Mutating a minibinder against a YdhG-like domain-containing protein

The target is a YdhG-like domain-containing protein from Bacillota: MNGVDEYIKSFPEEVQERLTVIRNIIRELAPQATERICMRMPTYDLNGKWLVHFAAFKKHIGFYPQPEGIEAFKEKLSGYKTSKGAVQFPLDKPLPVDLIREIVKFRVEQQTK

The starting design is an 84-residue minibinder: QSLEYQQLMNYNPEDYVDEGPIKAIVEYVEEVIRRFPPEVAERIRRRLRRIRRVVEKDPERAARLLRRVLRSPEFKENFRRIQQ

Co-folded model of the target and the binder:
């Protein structure tokens, strides 16, 4: 059993759906990335370096595309709570699927150059 | 595993100031230090309890405190040893 499978299954169904969307985006755009649990969070490595992490908390999904991912999209992320390498997606709002896809695509391109 | 050690050592909590990942990593470190010598584990555990007390009100300070734990020679040497 994959540790990320078990991680996702430990949450309520509506949270599982959001986590699964994020997981599927990453697996689609970075099929060669290693998927595992690191530091209690779903973690993806590409070319020996962290690509992204994500995790669910009580009131938000944490998305961690590294500082480069936050900086590159800081304008589009301005409506969310952010720090240097983190953004929070509140559970009481729709997940910004297209934005997440843009950020993951950017990070993949950056790490494969 | 040496890959997990290397990744944790490259992790900078001050880059991910969010109470969620800070709490998650504290839980991870609490599991890891169970394999450390008891005196070492207890010293680190006291620092982790402080981080837990501050993380919701001051996640930036919690991140700095966590970074100090992860970068301490005491943690690094023992973590490397149990990964081999």
């Amino acid at each position: 059993m994959n540790g990320v499978d078990e991680y996702i299954k430990s949450f309520p169904e509506e949270v599982q759906e959001r986590l699964t969307v994020i997981r599927n985006i990453i697996r689609e755009l970075a099929p060669q990335a290693t998927e595992r649990i690191c530091m209690r969070m779903p973690t993806y490595d590409l070319n020996g370096k962290w690509l992204v992490h994500f995790a669910a908390f009580k009131k938000h999904i944490g998305f961690y595309p590294q500082p480069e991912g936050i900086e590159a999209f800081k304008e589009k992320l301005s409506g969310y709570k952010t720090s240097k390498g983190a953004v929070q997606f509140p559970l009481d709002k729709p997940l910004p699927v297209d934005l997440i896809r843009e950020i993951v695509k950017f990070r993949v391109e950056q790490q494969t150059k | 595993q040496s890959l997990e050690y290397q990744q944790l050592m490259n992790y900078n909590p001050e880059d991910y100031v969010d109470e969620g990942p800070i709490k998650a990593i504290v839980e991870y470190v609490e599991e890891v230090i169970r394999r450390f010598p008891p005196e070492v584990a207890e010293r680190i555990r006291r620092r982790l309890r402080r981080i837990r007390r501050v993380v919701e009100k001051d996640p930036e300070r919690a991140a700095r405190l966590l970074r100090r734990v992860l970068r301490s020679p005491e943690f690094k040497e023992n973590f490397r040893r149990i990964q081999q």

None of these binders has been made or tested, so every structure and binding effect here is computed.

How does Q7Y change binding to the target? Prediction: it boosts binding. Gln7, on the binder's first helix, hydrogen-bonds to target Arg36 and Asp45 and rests against Trp50. Tyrosine gives up those hydrogen bonds but lies across target Cys38, Met39 and Trp50, while binder Leu3, Glu4 and Asn10 pick up contacts nearby. A broad ring probably suits this sulfur-rich, aromatic patch better than an amide. This mutant becomes the template, the design on which further mutations are made.

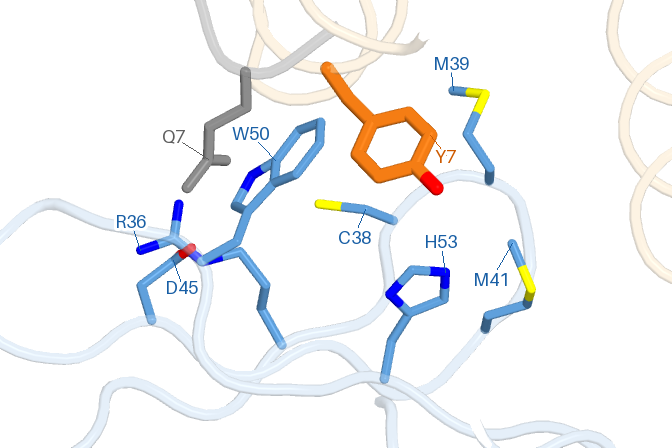
Q7Y, with the old side chain in gray, the new one in orange, and target residues including Cys38, Met39 and Trp50 in blue. Dashes in these pictures mark polar contacts in a single prediction; some don't hold up in repeat predictions, and the text doesn't count them.

Does D18S/P21V make this a weaker binder? Prediction: yes, much weaker. In the template, loop residue Asp18 hydrogen-bonds to target His60, Tyr64 and Gln88, and Pro21 in helix 2 sits against target Phe57 and Tyr64. The mutant cannot be placed reliably on the target. Serine may be too short to sustain the polar network, but either mutation could be responsible. Neither is kept.

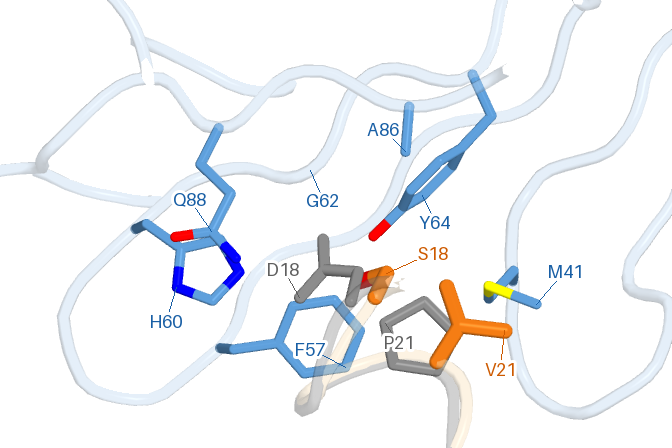
D18S/P21V laid onto the template's pose, with target Phe57, His60, Tyr64 and Gln88.

Does binding survive I25L intact? Prediction: no, it weakens. Binder Ile25, in helix 2, touches target Met39. With leucine the binding pose is uncertain, so its contacts are unknown. Both side chains are hydrophobic and equal in size, which suggests that the position of the branch matters. Ile25 stays.

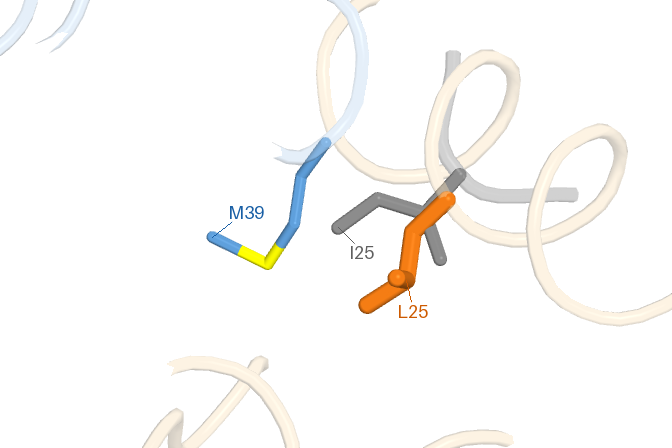
I25L beside target Met39.

Relative to the template, is A24V/K76R a tighter or a looser binder? Prediction: much tighter. Binder Ala24 in helix 2 only grazes target Arg40, whereas valine settles against it. Binder Asp18 also gains packing with target His60, while binder Asn10 leaves target Trp50. Position 76, in helix 5, makes no lasting contact as lysine or arginine. Valine's extra nonpolar bulk is a plausible cause, though neither mutation is tried alone. Both enter the template.

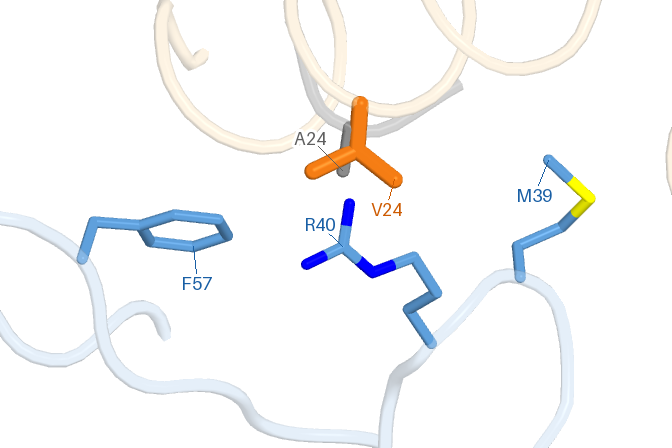
A24V with target Met39, Arg40 and Phe57.

Is the V17P mutant likely to gain or lose affinity? Prediction: likely to lose a great deal. Val17, in the binder's loop, meets target Ser83 through both packing and a backbone hydrogen bond. No dependable pose emerges for the mutant. Proline has no backbone NH and restricts the chain's angles, so it may spoil the loop's fit. The template keeps valine.

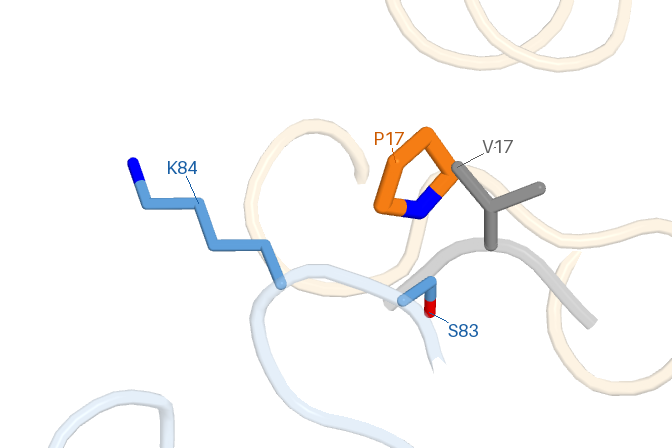
V17P with target Ser83 and Lys84.

Is E4R harmful or helpful? Prediction: very harmful, apparently. Binder Glu4 in helix 1 leans on target Met39, which arginine hardly reaches. Binder Leu3 loses packing with target Arg36, binder Asp18 loses packing with target Tyr64, and binder Glu19 loses its hydrogen bond to target Gln88, although binder Tyr16 gains contact with that same Tyr64. A positive charge in the neighborhood of target Arg36 may unsettle the helix. The mutation is dropped.

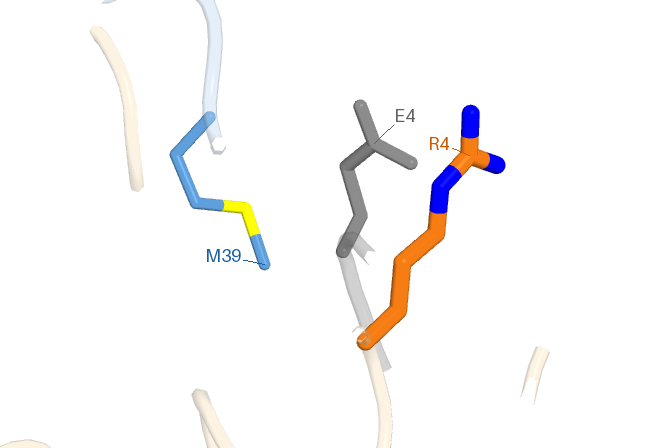
E4R beside target Met39.

What does P21Y do to binding? Prediction: it boosts it. Binder Pro21 touches target Met41, Phe57 and Tyr64. Tyrosine keeps Met41 and Tyr64 and trades Phe57 for target His53, with which it both packs and hydrogen-bonds. Its reach and hydroxyl group probably explain the gain. Among the shifts around it, binder Tyr16 swaps a hydrogen bond to target Gln66 for packing against Tyr64, and binder Asp15 loses its salt bridge to target Lys84. Tyr21 joins the template.

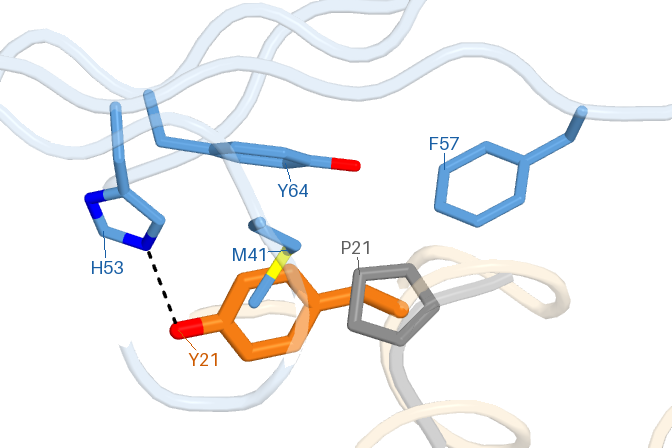
P21Y with target Met41, His53, Phe57 and Tyr64.

Does E27D weaken the binder's hold on the target? Prediction: no, binding is about unchanged. Glu27 in helix 2 forms a salt bridge with target Arg40, while the shorter aspartate finds no regular partner. The bridge therefore seems to contribute little, as is common when water competes for charged groups. The template stays as it is.

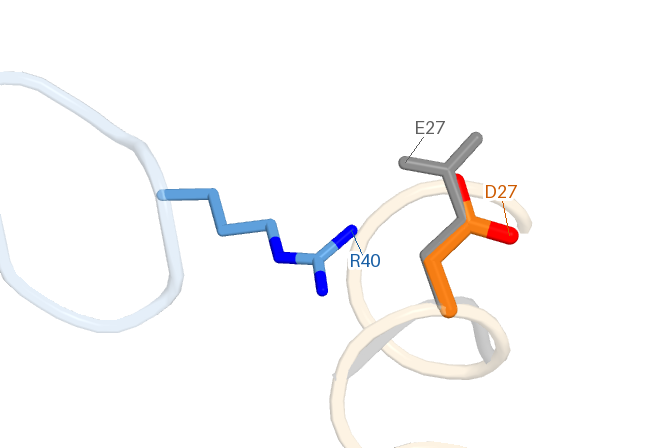
E27D beside target Arg40.

Does binding come through Y7W/D15H intact? Prediction: yes, essentially intact. Like Tyr7, binder Trp7 covers target Met39 and Trp50, and it adds His53. In the loop, His15 keeps Asp15's backbone-mediated hydrogen bonds to target Ser83 and Gly85 and its packing against Lys84, but loses the backbone bond to Lys84. Binder Val24 also loses contact with target Met41. Both swaps may be tolerated, or their effects may cancel. Neither is carried forward.

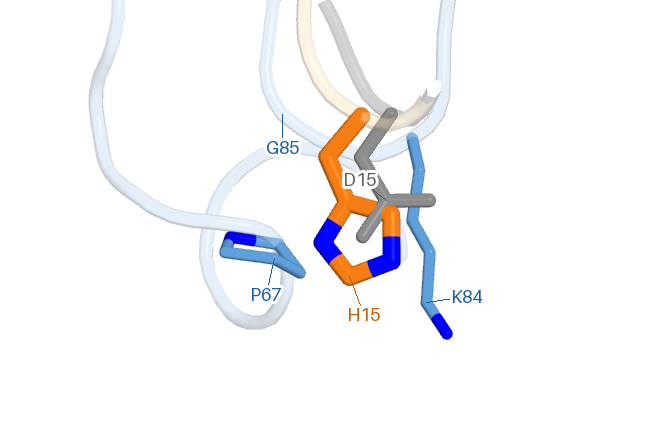
D15H with target Pro67, Lys84 and Gly85.

Does the E39R mutant bind more tightly or more loosely than the template? Prediction: neither, its affinity roughly matches. Binder position 39 lies in helix 3 and has no persistent contact with the target as either residue, which probably explains why reversing its charge matters so little. Glutamate stays.

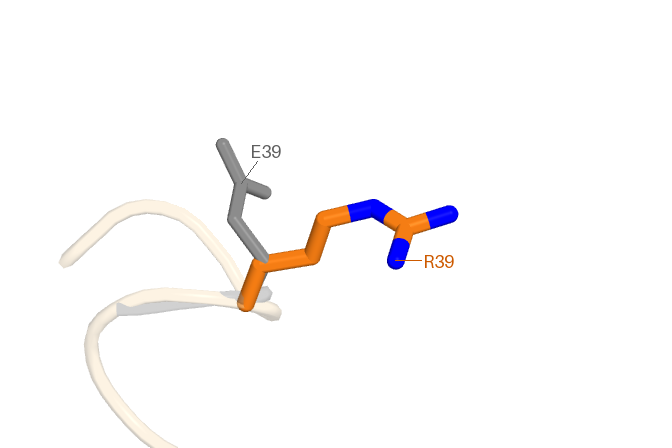
E39R, with no target residue close enough to draw.

Is K57R likely to raise or lower affinity? Prediction: likely neither, and affinity probably holds. This swap, also in the binder's third helix, preserves the positive charge, and neither side chain engages the target consistently. The template is unchanged.

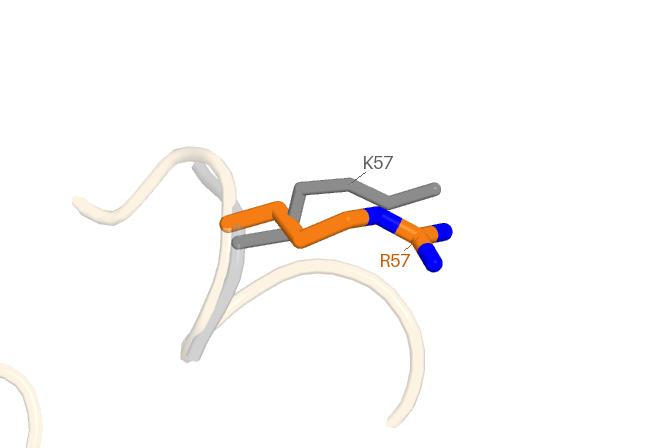
K57R, with no target residue near enough to show.

Does E27K help or harm? Prediction: neither, apparently. The salt bridge from binder Glu27 to target Arg40 gives way to a lysine lying against that arginine, like charge beside like charge. Packing may offset some repulsion, but together with E27D this suggests that charge at position 27 counts for little. Glu27 remains.

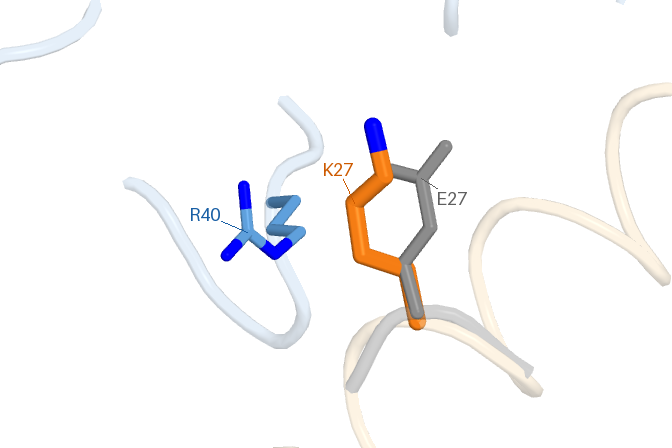
E27K beside target Arg40.

How does E4I affect binding? Prediction: it leaves binding about as it is. Binder Glu4 now touches target Cys38 and Met39. Isoleucine keeps only Cys38, and binder Leu3 parts from target Arg36. Similar losses accompany E4R, so they alone are unlikely to explain that mutant's large predicted drop. Arginine's charge or length is the better suspect, and an acid appears unnecessary here. The mutation is not adopted.

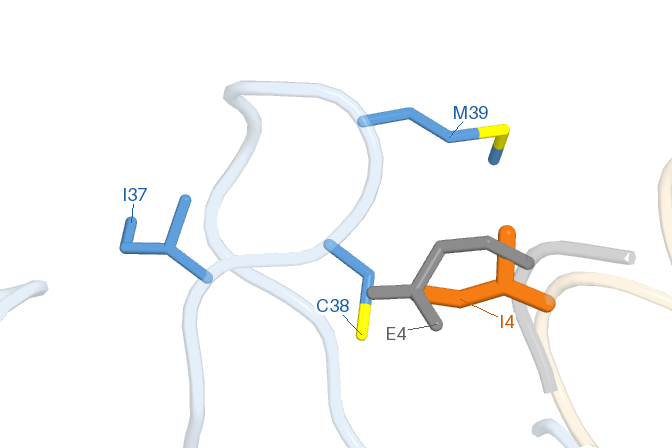
E4I with target Ile37, Cys38 and Met39.

Does V17N make for a weaker binder? Prediction: yes, weaker. Asparagine retains the backbone hydrogen bond with target Ser83 but loses valine's packing there, and binder Glu19 no longer hydrogen-bonds to target Gln88. Read alongside V17P, this suggests that the loop benefits from both a suitable backbone and a compact nonpolar side chain. Val17 stays.

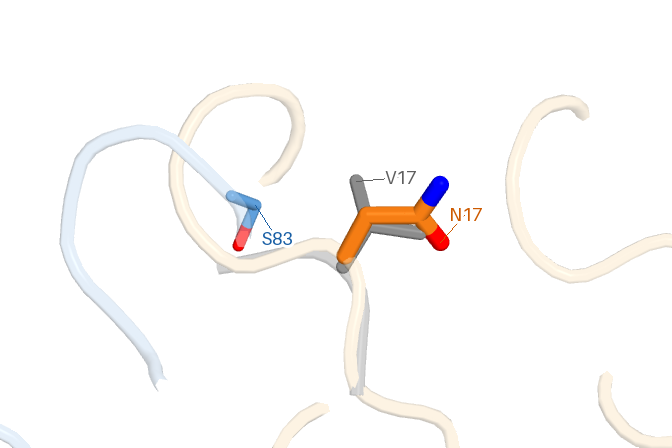
V17N beside target Ser83.

Does binding survive L3Y/Y16F? Prediction: yes, at about the same strength. Binder Leu3 in helix 1 touches only target Arg36, whereas tyrosine also reaches Cys38, Thr43 and Asp45 and hydrogen-bonds to Asp45 and Trp50. In the loop, Phe16 keeps Tyr16's contacts with target Tyr64 and Gly85 and adds His53. Binder Tyr7 gains contacts too, while binder Val24 loses target Met41. The contacts do not explain why this richer interface brings no predicted gain. Neither mutation is kept.

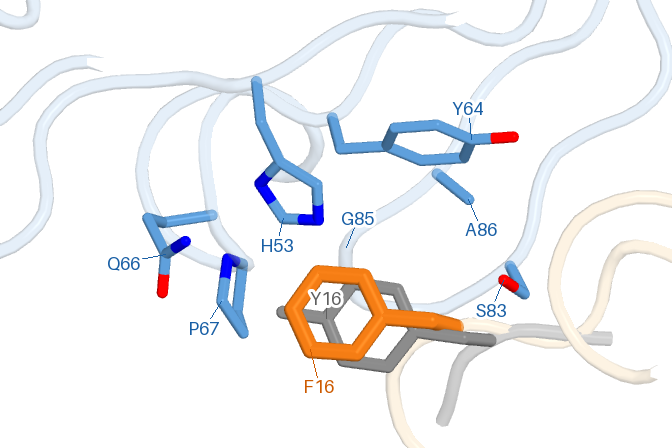
Y16F with target residues including His53, Tyr64, Gln66 and Gly85.

Compared with the template, is Y7Q/Y21I tighter or looser? Prediction: much looser. Binder Gln7 touches target Cys38 and Trp50 and hydrogen-bonds to Asp45, but leaves Met39. Binder Ile21 holds on to target Met41 and Tyr64 but loses His53 entirely. The binder's loop recovers its salt bridge to target Lys84 and its hydrogen bond to Gln66, apparently without making up the difference. The result fits the earlier predicted gain from each tyrosine, though the loss cannot be divided between the mutations. Both tyrosines stay.

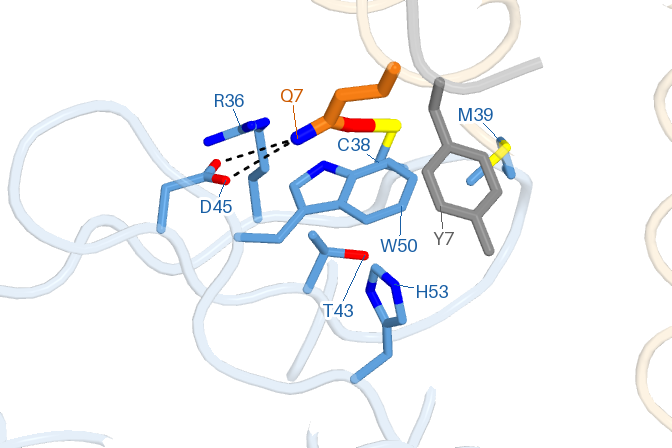
Y7Q with target residues including Cys38, Met39, Asp45 and Trp50.

The best design overall carries Q7Y/P21Y/A24V/K76R. Its interface is modelled with confidence, and it is predicted to bind far better than the starting design.

Its sequence is: QSLEYQYLMNYNPEDYVDEGYIKVIVEYVEEVIRRFPPEVAERIRRRLRRIRRVVEKDPERAARLLRRVLRSPEFRENFRRIQQ

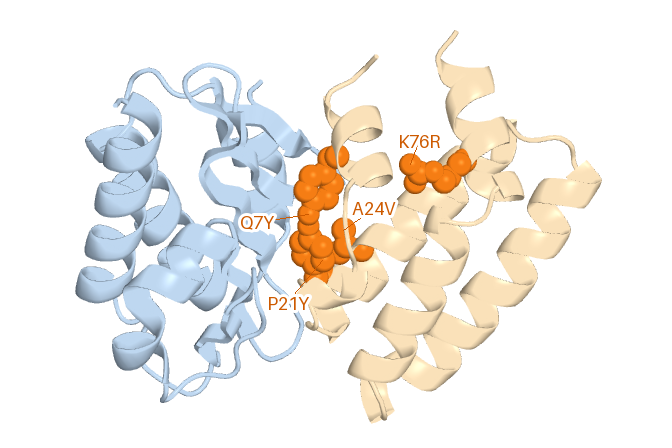
The final complex, with the target in pale blue, the binder in pale orange, and side chains that differ from the start as orange spheres.

The predictions favor a binder that surrounds target Met39 with nonpolar and aromatic side chains, here Tyr7, Leu8, Ile25 and Tyr28. Binder position 7 does well with a ring that also reaches target Trp50, and position 25 prefers isoleucine to leucine. Next to this patch, they favor a tyrosine at binder position 21 that spans target Met41, His53 and Tyr64. Valine probably helps at position 24, where it ends up against target Met41 and Phe57, though its effect is never separated from that of K76R.

In the binder's loop, the favored designs keep backbone hydrogen bonds along target Ser83 to Gly85, an aromatic ring at 16, valine at 17, and an aspartate at 18 that hydrogen-bonds to target His60 and Tyr64. The predictions argue against proline or asparagine at binder position 17, arginine at 4, and the pairs D18S/P21V and Y7Q/Y21I. They are largely indifferent to the swaps tried at binder positions 27, 39 and 57. On this surface, they favor well-fitted packing and an undisturbed loop over salt bridges.